Q: What surface of the target does the binder cover?

A: The target is a bacterial carrier domain-containing protein. The binder, a 90-residue minibinder, lays its first and fourth helices over a largely hydrophobic helical face, bordered by charged residues and loops.

Q: Here are the starting sequences.

Target: MEIKEKLALLEEEVLDMAAGELKPETALEDIDTWDSMAALSLIVLMEDKFSKKLTRDNLRTFVTVQDILNFMG

Binder: SSLEERLAAEKPKLAEIAEKVVERKIKDEEDKEELRRAAEHLRGAELDIVRAVERLIAVLRYLARKHKVDVLNQIIEYAEDFKEEIKALQ

Co-folded model of the target and the binder:
């Protein structure tokens, strides 16, 4: 899956952002919609679309969107 | 307060994510219907949100164990935290 497709999934399904707004270097703390529900949505997305088991411990290490993209593989 | 507003917005989202995951992962129609009823009850709850969340958690635990759907445990963990936040406002 290409990086722009991964970003679109995050904008649409996790962060409720308009298309094209998210960049890999964006800090998660700067995203207004990055909250505990978004984190849960990401855990679900990772399993459903990427077959990855994202844990809360993993999530605590994430600083930027790039960290999410790295986990997606 | 902004906390009360956040929790009110999170209630229907919790119901929705539980429904989406169960609908995708579970084939048993009666089990899916049981989850739908718990989710609908949560959406409509105004006076006893804690009890509605407890019902949803109970159904999710049953389904996670019966169908071995591990991701439901993540939803349960979120729902337990949400329940405690609501209780703190009461």
């Amino acid at each position: 899956m290409e990086i722009k497709e991964k970003l679109a999934l995050l904008e649409e399904e996790v962060l409720d952002m308009a298309a094209g707004e998210l960049k890999p270097e964006t800090a998660l703390e700067d995203i207004d919609t990055w909250d505990s529900m978004a984190a849960l949505s990401l855990i679900v997305l990772m399993e459903d679309k990427f077959s990855k088991k994202l844990t809360r411990d993993n999530l605590r290490t994430f600083v930027t969107v790039q960290d999410i993209l790295n986990f997606m593989g | 307060s902004s906390l009360e507003e956040r929790l009110a917005a999170e209630k229907p989202k919790l119901a929705e994510i539980a429904e989406k995951v169960v609908e995708r992962k579970i084939k048993d129609e009666e089990d899916k219907e049981e989850l739908r009823r718990a989710a609908e009850h949560l959406r409509g709850a105004e006076l006893d949100i804690v009890r509605a969340v407890e019902r949803l958690i109970a159904v999710l635990r049953y389904l996670a164990r019966k169908h071995k759907v591990d991701v439901l445990n993540q939803i349960i963990e979120y729902a337990e935290d949400f329940k405690e936040e609501i209780k703190a406002l009461q």

What kind of evidence are we discussing?

A: Every structure and every effect on binding here is computed, not measured. Each candidate is built from the best design so far and compared with it.

Q: The first candidate is I75A, in the binder's fourth helix, where isoleucine only grazes the target's L40. How does it fare?

A: The calculation strongly disfavors it and finds no reliable binding pose. So light a contact hardly explains that, but the isoleucine may support the binder's own packing, which alanine would leave hollow.

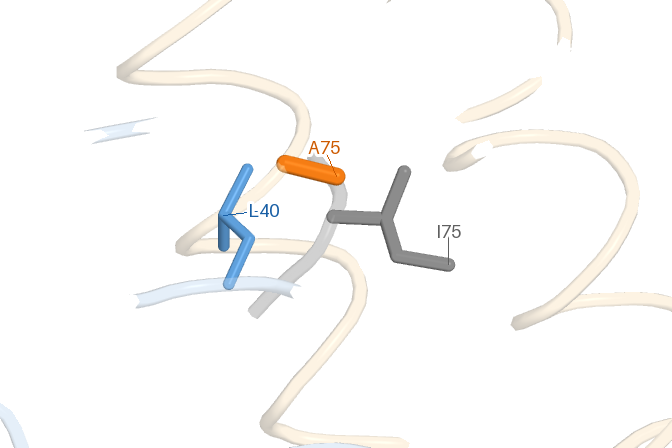
I75A beside target L40, with the old side chain in gray, the new one in orange and target residues in blue. Each close-up shows one of several predicted models, with close polar atoms joined by dashes; the text goes by what most predictions agree on, which may be fewer bonds.

Q: What about I75W, a much larger side chain at that same spot by L40?

A: It too is heavily disfavored, with no dependable placement on the target. Tryptophan is hydrophobic but may be too bulky for the space.

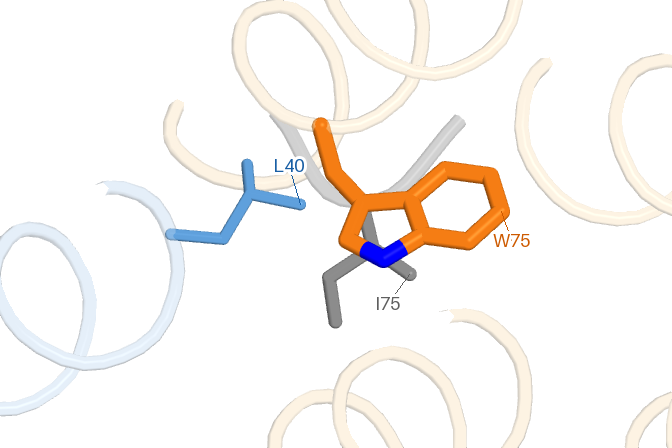
I75W beside target L40.

Q: And I75Q, which is closer to isoleucine in size?

A: Again the calculation disfavors it by a wide margin, and the pose is uncertain. Together these variants suggest a snug, nonpolar site. The binder keeps I75.

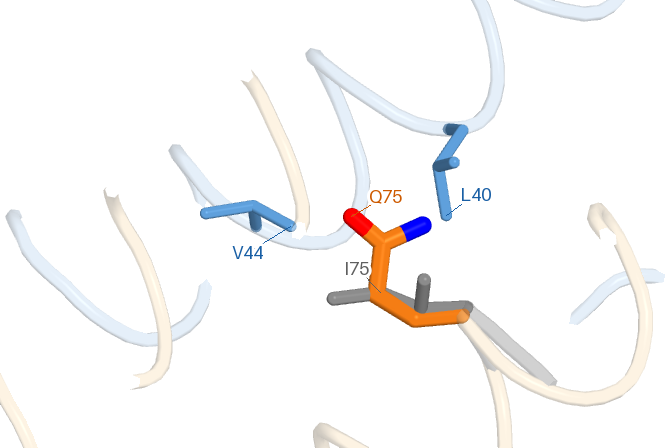
I75Q laid onto the earlier design's pose, with target L40 and V44.

Q: L14I and R24E come together in the first helix. Binder L14 brushes target M37, while R24 rests against target D48 and forms a salt bridge with it. What happens?

A: The pair is strongly disfavored, and no convincing complex emerges. Glutamate would put a negative charge near D48, and isoleucine's branching could disturb the helix, but their effects can't be separated.

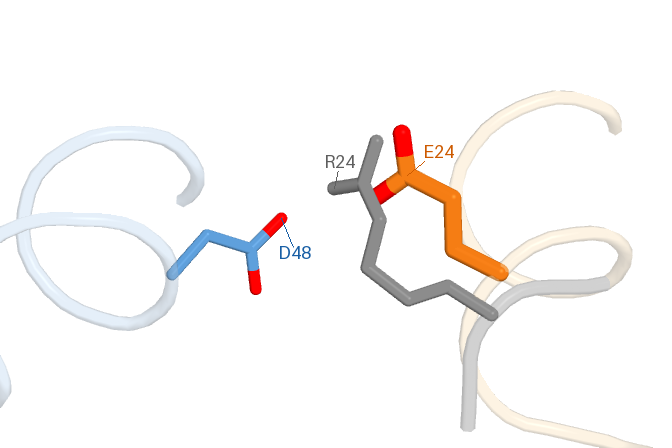
R24E with target D48.

Q: Binder I17, also in the first helix, lies against target L40, S41 and V44. What does I17E do?

A: The calculation comes down heavily against it and cannot place the binder with confidence. Burying a charge on this mostly hydrophobic patch is probably costly, so the starting design remains the best so far.

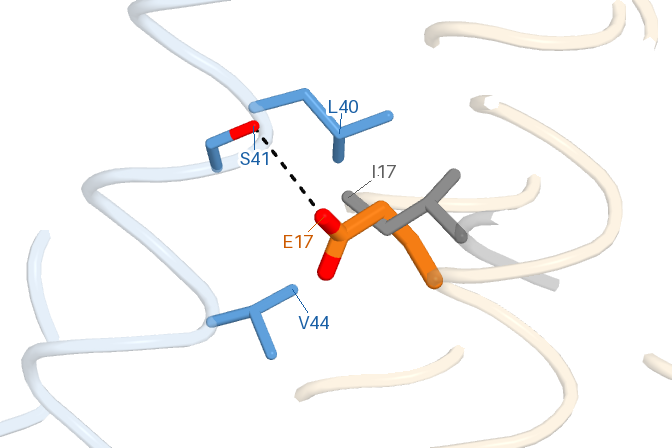
I17E with target L40, S41 and V44.

Q: Next are D48N and Y78F. The binder's own D48 sits in a loop with no lasting target contact, and its Y78, in the fourth helix, meets target S36, M37 and L40.

A: This candidate is strongly favored and becomes the best design so far. N48 still makes no consistent contact, while F78 lies against target S36, A39, L40, I43 and R56. Elsewhere, binder E10 reaches target M37, K25 pairs with target E47, and Q74 hydrogen bonds to the backbone of target L54. Losing the hydroxyl may let the ring settle into a nonpolar hollow, though neither change is tried alone. Both carry forward.

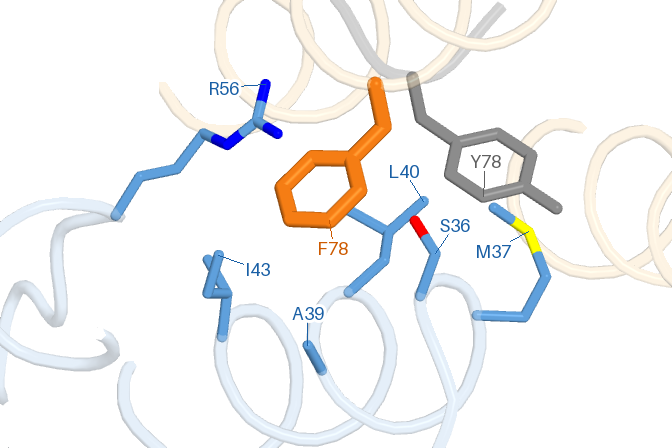
Y78F with target S36, M37, A39, L40, I43 and R56.

Q: Binder E10, in the first helix, now touches target M37 and sits near the like charge of target D35. How is E10Q judged?

A: The calculation favors it greatly, making this the best design so far. Q10 stays on M37 and hydrogen bonds to target D35 and S36, although binder K13 loses a salt bridge to D35 and I17 loses contact with M37. The likeliest benefit is relief of the repulsion between the acidic side chains.

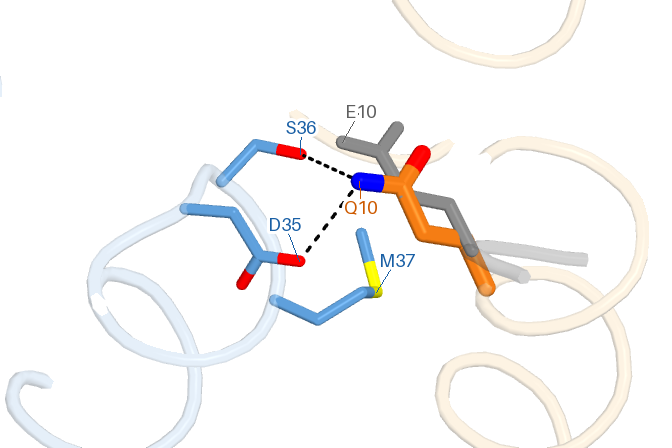
E10Q with target D35, S36 and M37.

Q: In that design, binder L14 rests on target M37. What about L14W?

A: It is disfavored by a large margin. W14 only skims target M37 and L40. Binder F78 gains contact with M37, but Q10 loses it, along with its hydrogen bonds to D35 and S36. The large ring probably pushes this end of the interface out of position.

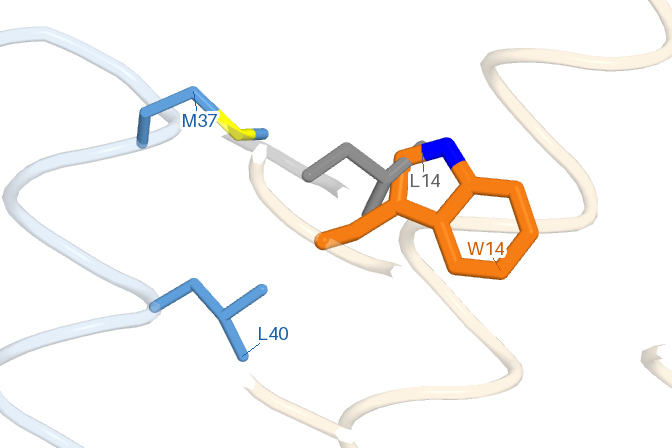
L14W with target M37 and L40.

Q: Now Q10Y with R24L. Binder Q10 has those contacts with D35, S36 and M37, and R24 forms salt bridges with target E47 and D48.

A: The calculation strongly disfavors the combination. Y10 keeps the hydrogen bonds and lies against D35 and M37, while L24 touches D48 but cannot pair with its charge. Binder E77 gains a salt bridge to target R56, yet L14, Q74 and I75 lose contacts. The missing positive charge and the added bulk could each contribute.

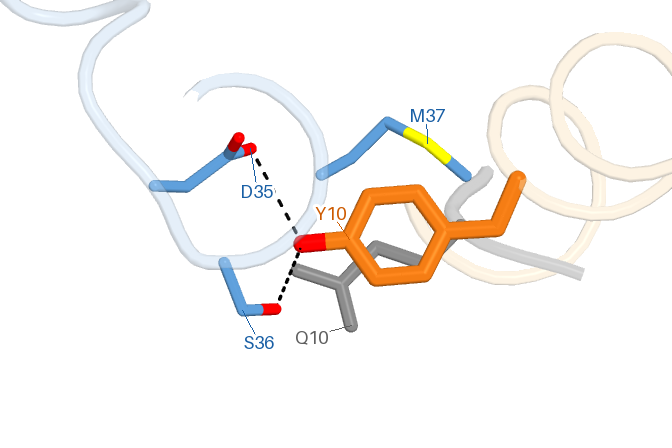
Q10Y with target D35, S36 and M37.

Q: Binder E77, in the fourth helix, leans on target R56. What comes of E77Q?

A: That change is disfavored. Q77 still touches R56, so the contacts alone don't explain it. A negative charge near the arginine probably helps even without a steady salt bridge.

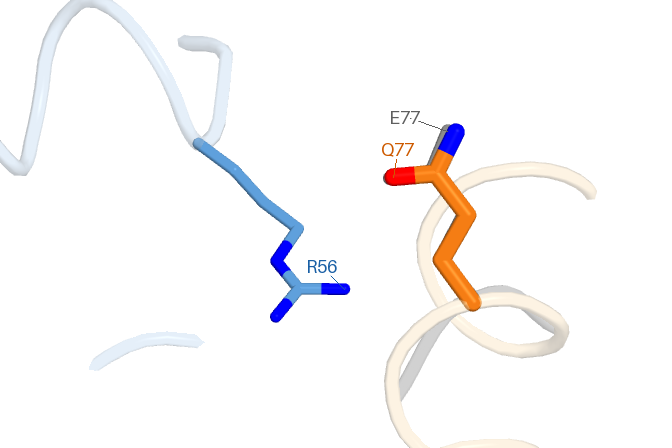
E77Q with target R56.

Q: V21I adds a carbon where the binder's first helix meets target V44. What is the result?

A: The calculation disfavors it sharply. I21 still meets V44, and binder K25 comes to rest against target E47, but binder D70 loses its salt bridge with target K53. The fit may be so close that a little extra bulk shifts the binder.

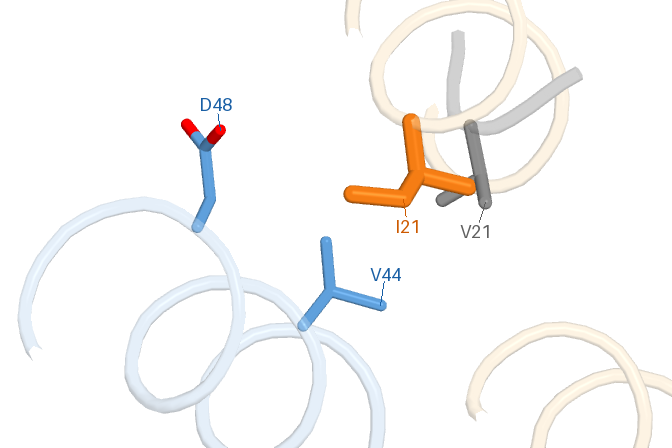
V21I with target V44 and D48.

Q: Consider Q74P with I75V. Binder Q74 touches target I43 and hydrogen bonds to the backbone of L54, while I75 now sits against target L40.

A: Together they are heavily disfavored. P74 keeps the I43 contact without the hydrogen bond, and V75 only grazes target L40 and V44. Contacts shift along the first helix too, with binder K25 trading target E47 for D48. Proline may distort the fourth helix, and valine may underfill its site, but the cost can't be assigned to either.

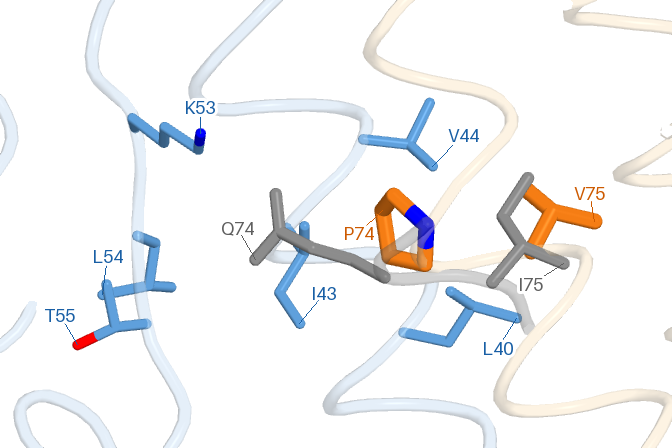
Q74P and I75V with target L40, I43, V44, K53, L54 and T55.

Q: Binder K25, in the first helix, has a salt bridge to target E47. How does reversing the charge with K25E turn out?

A: The calculation disfavors it. E25 has no lasting contact with the target, presumably because an acidic side chain has nothing to pair with on this acidic edge.

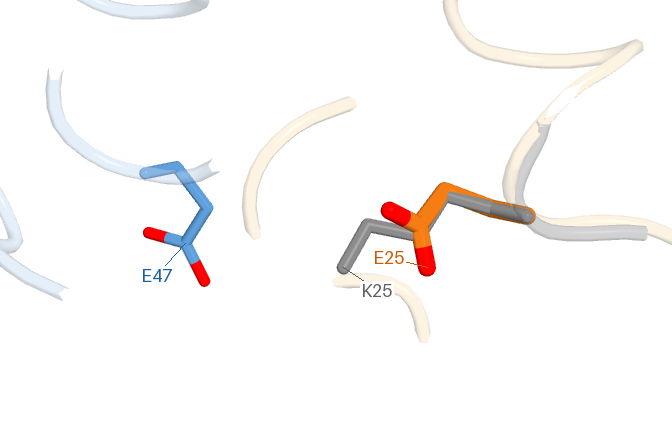
K25E with target E47.

Q: R24G removes the neighboring binder side chain, which bridges to target E47 and D48. And the outcome?

A: Also disfavored. G24 makes no regular target contact, so the salt bridges are gone, and glycine may loosen the helix as well. This fits a preference for positive charge here.

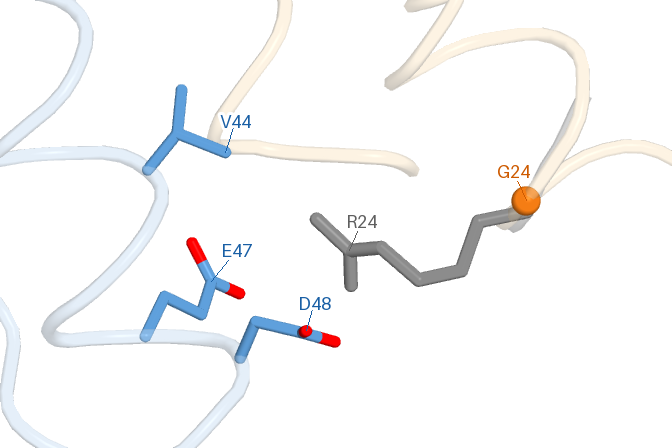
R24G with target V44, E47 and D48.

Q: Binder D70, in the fourth helix, forms a salt bridge with target K53. What does D70W bring?

A: It is favored by the calculation and is carried forward in the best design so far. W70 spreads across target I43, E47 and K53, while binder Q74 loses its hydrogen bond to the L54 backbone. The broad ring probably covers enough nonpolar surface, including the carbon chains of the charged residues, to outweigh an exposed salt bridge.

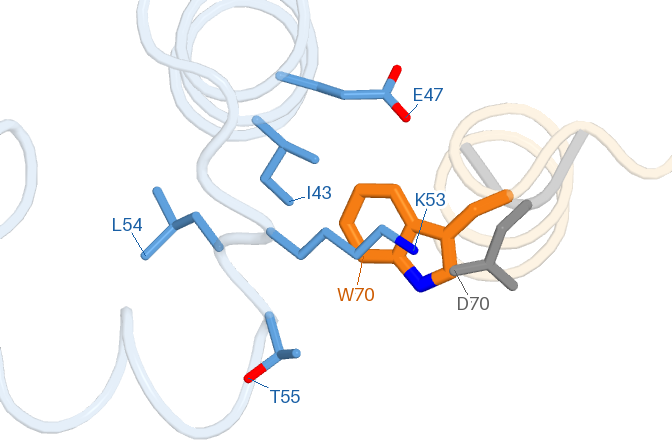
D70W with target I43, E47, K53, L54 and T55.

Q: With W70 in place, binder Q10 hydrogen bonds to target S36 and touches M37. What about Q10A?

A: The calculation is about neutral, so Q10 stays. A10 just brushes M37 and lacks the hydrogen bond, while binder F78 picks up contact with M37. This suggests the earlier gain came mainly from removing the negative charge.

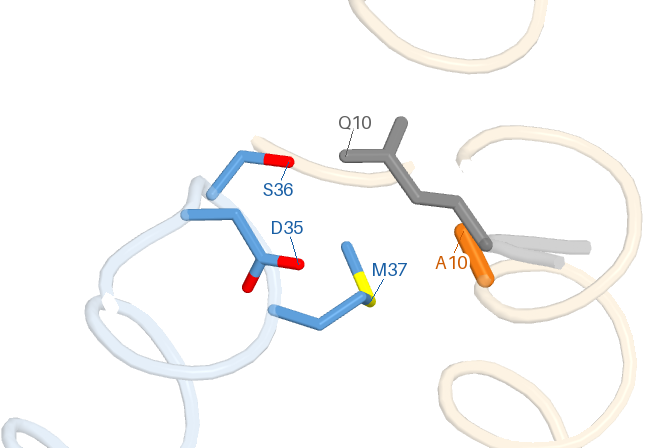
Q10A with target D35, S36 and M37.

Q: Next, I17M with W70Y. Binder I17 now rests on target L40, and W70 covers I43, E47 and K53.

A: This pair is strongly disfavored. M17 reaches target L40, S41 and V44. Y70 keeps K53 and hydrogen bonds to the target's L54 backbone but leaves I43 and E47, and binder E77 gains a salt bridge to R56. The smaller ring or the more flexible methionine could be responsible. Either way, new contacts do not ensure stronger predicted binding.

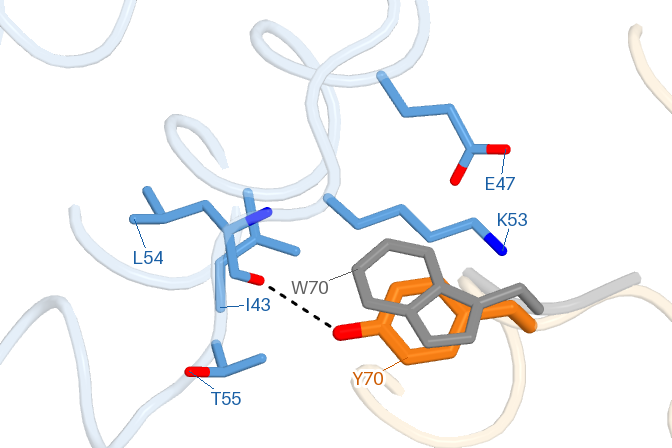
W70Y with target I43, E47, K53, L54 and T55.

Q: Binder Q74 still touches target I43. How does Q74M compare?

A: It is neither favored nor disfavored to any real degree, and Q74 is retained. M74 touches I43 as well. With the backbone hydrogen bond already gone, a flexible side chain of similar length seems to serve equally.

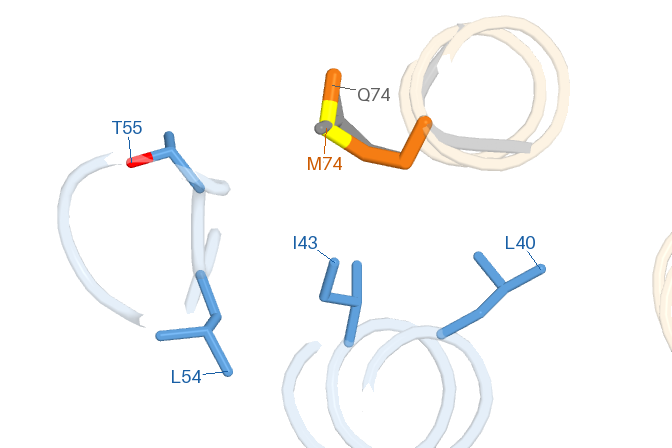
Q74M with target L40, I43, L54 and T55.

Q: What of I17S with D81R? Binder I17 lies on target L40, and D81, in the fourth helix, has a salt bridge with target R56.

A: The calculation strongly disfavors them and gives no trustworthy pose. Serine would strip away hydrophobic contact, and arginine would face another positive charge. Either or both could account for it.

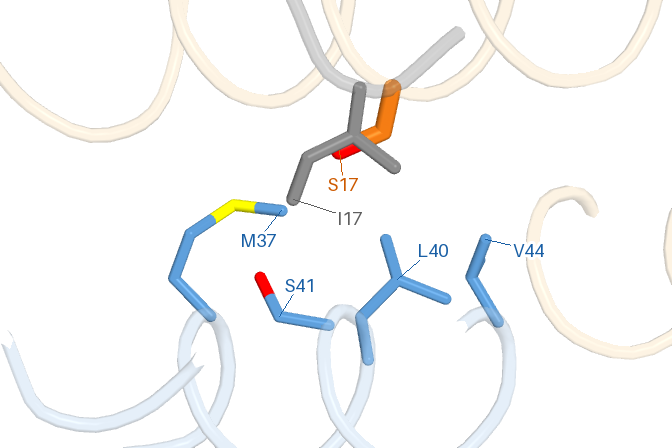
I17S with target M37, L40, S41 and V44.

Q: Which design is best overall?

A: The one carrying E10Q, D48N, D70W and Y78F. It is strongly favored over the start, and its interface is predicted with confidence.

Final binder: SSLEERLAAQKPKLAEIAEKVVERKIKDEEDKEELRRAAEHLRGAELNIVRAVERLIAVLRYLARKHKVWVLNQIIEFAEDFKEEIKALQ

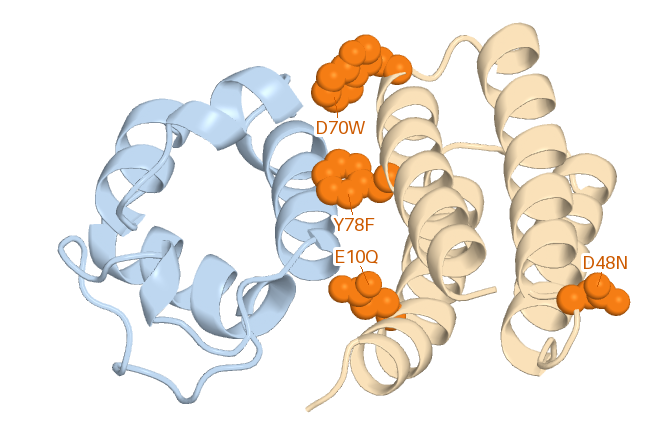
The whole final complex, with the target in pale blue, the binder in pale orange and side chains that differ from the start as orange spheres.

Q: So what does this target want from a binder?

A: The predictions favor a closely fitted hydrophobic center, with binder L14 on target M37, I17 and I75 on L40, and V21 and V71 on V44. Aromatic rings flank it: W70 over target I43, E47 and K53, and F78 by target A39, L40 and I43, though F78 is only ever introduced along with D48N.

Around that center, they favor complementary charges: positive binder residues at 24 and 25 facing target D48 and E47, and negative ones at 77 and, less certainly, 81 facing target R56. Binder position 10 does better uncharged near target D35, with glutamine or alanine, and position 74 accepts glutamine or methionine.

The predictions argue against like charges facing each other, polar side chains at binder positions 17 and 75, a small one at 75, and extra bulk at 14, 21 or 75.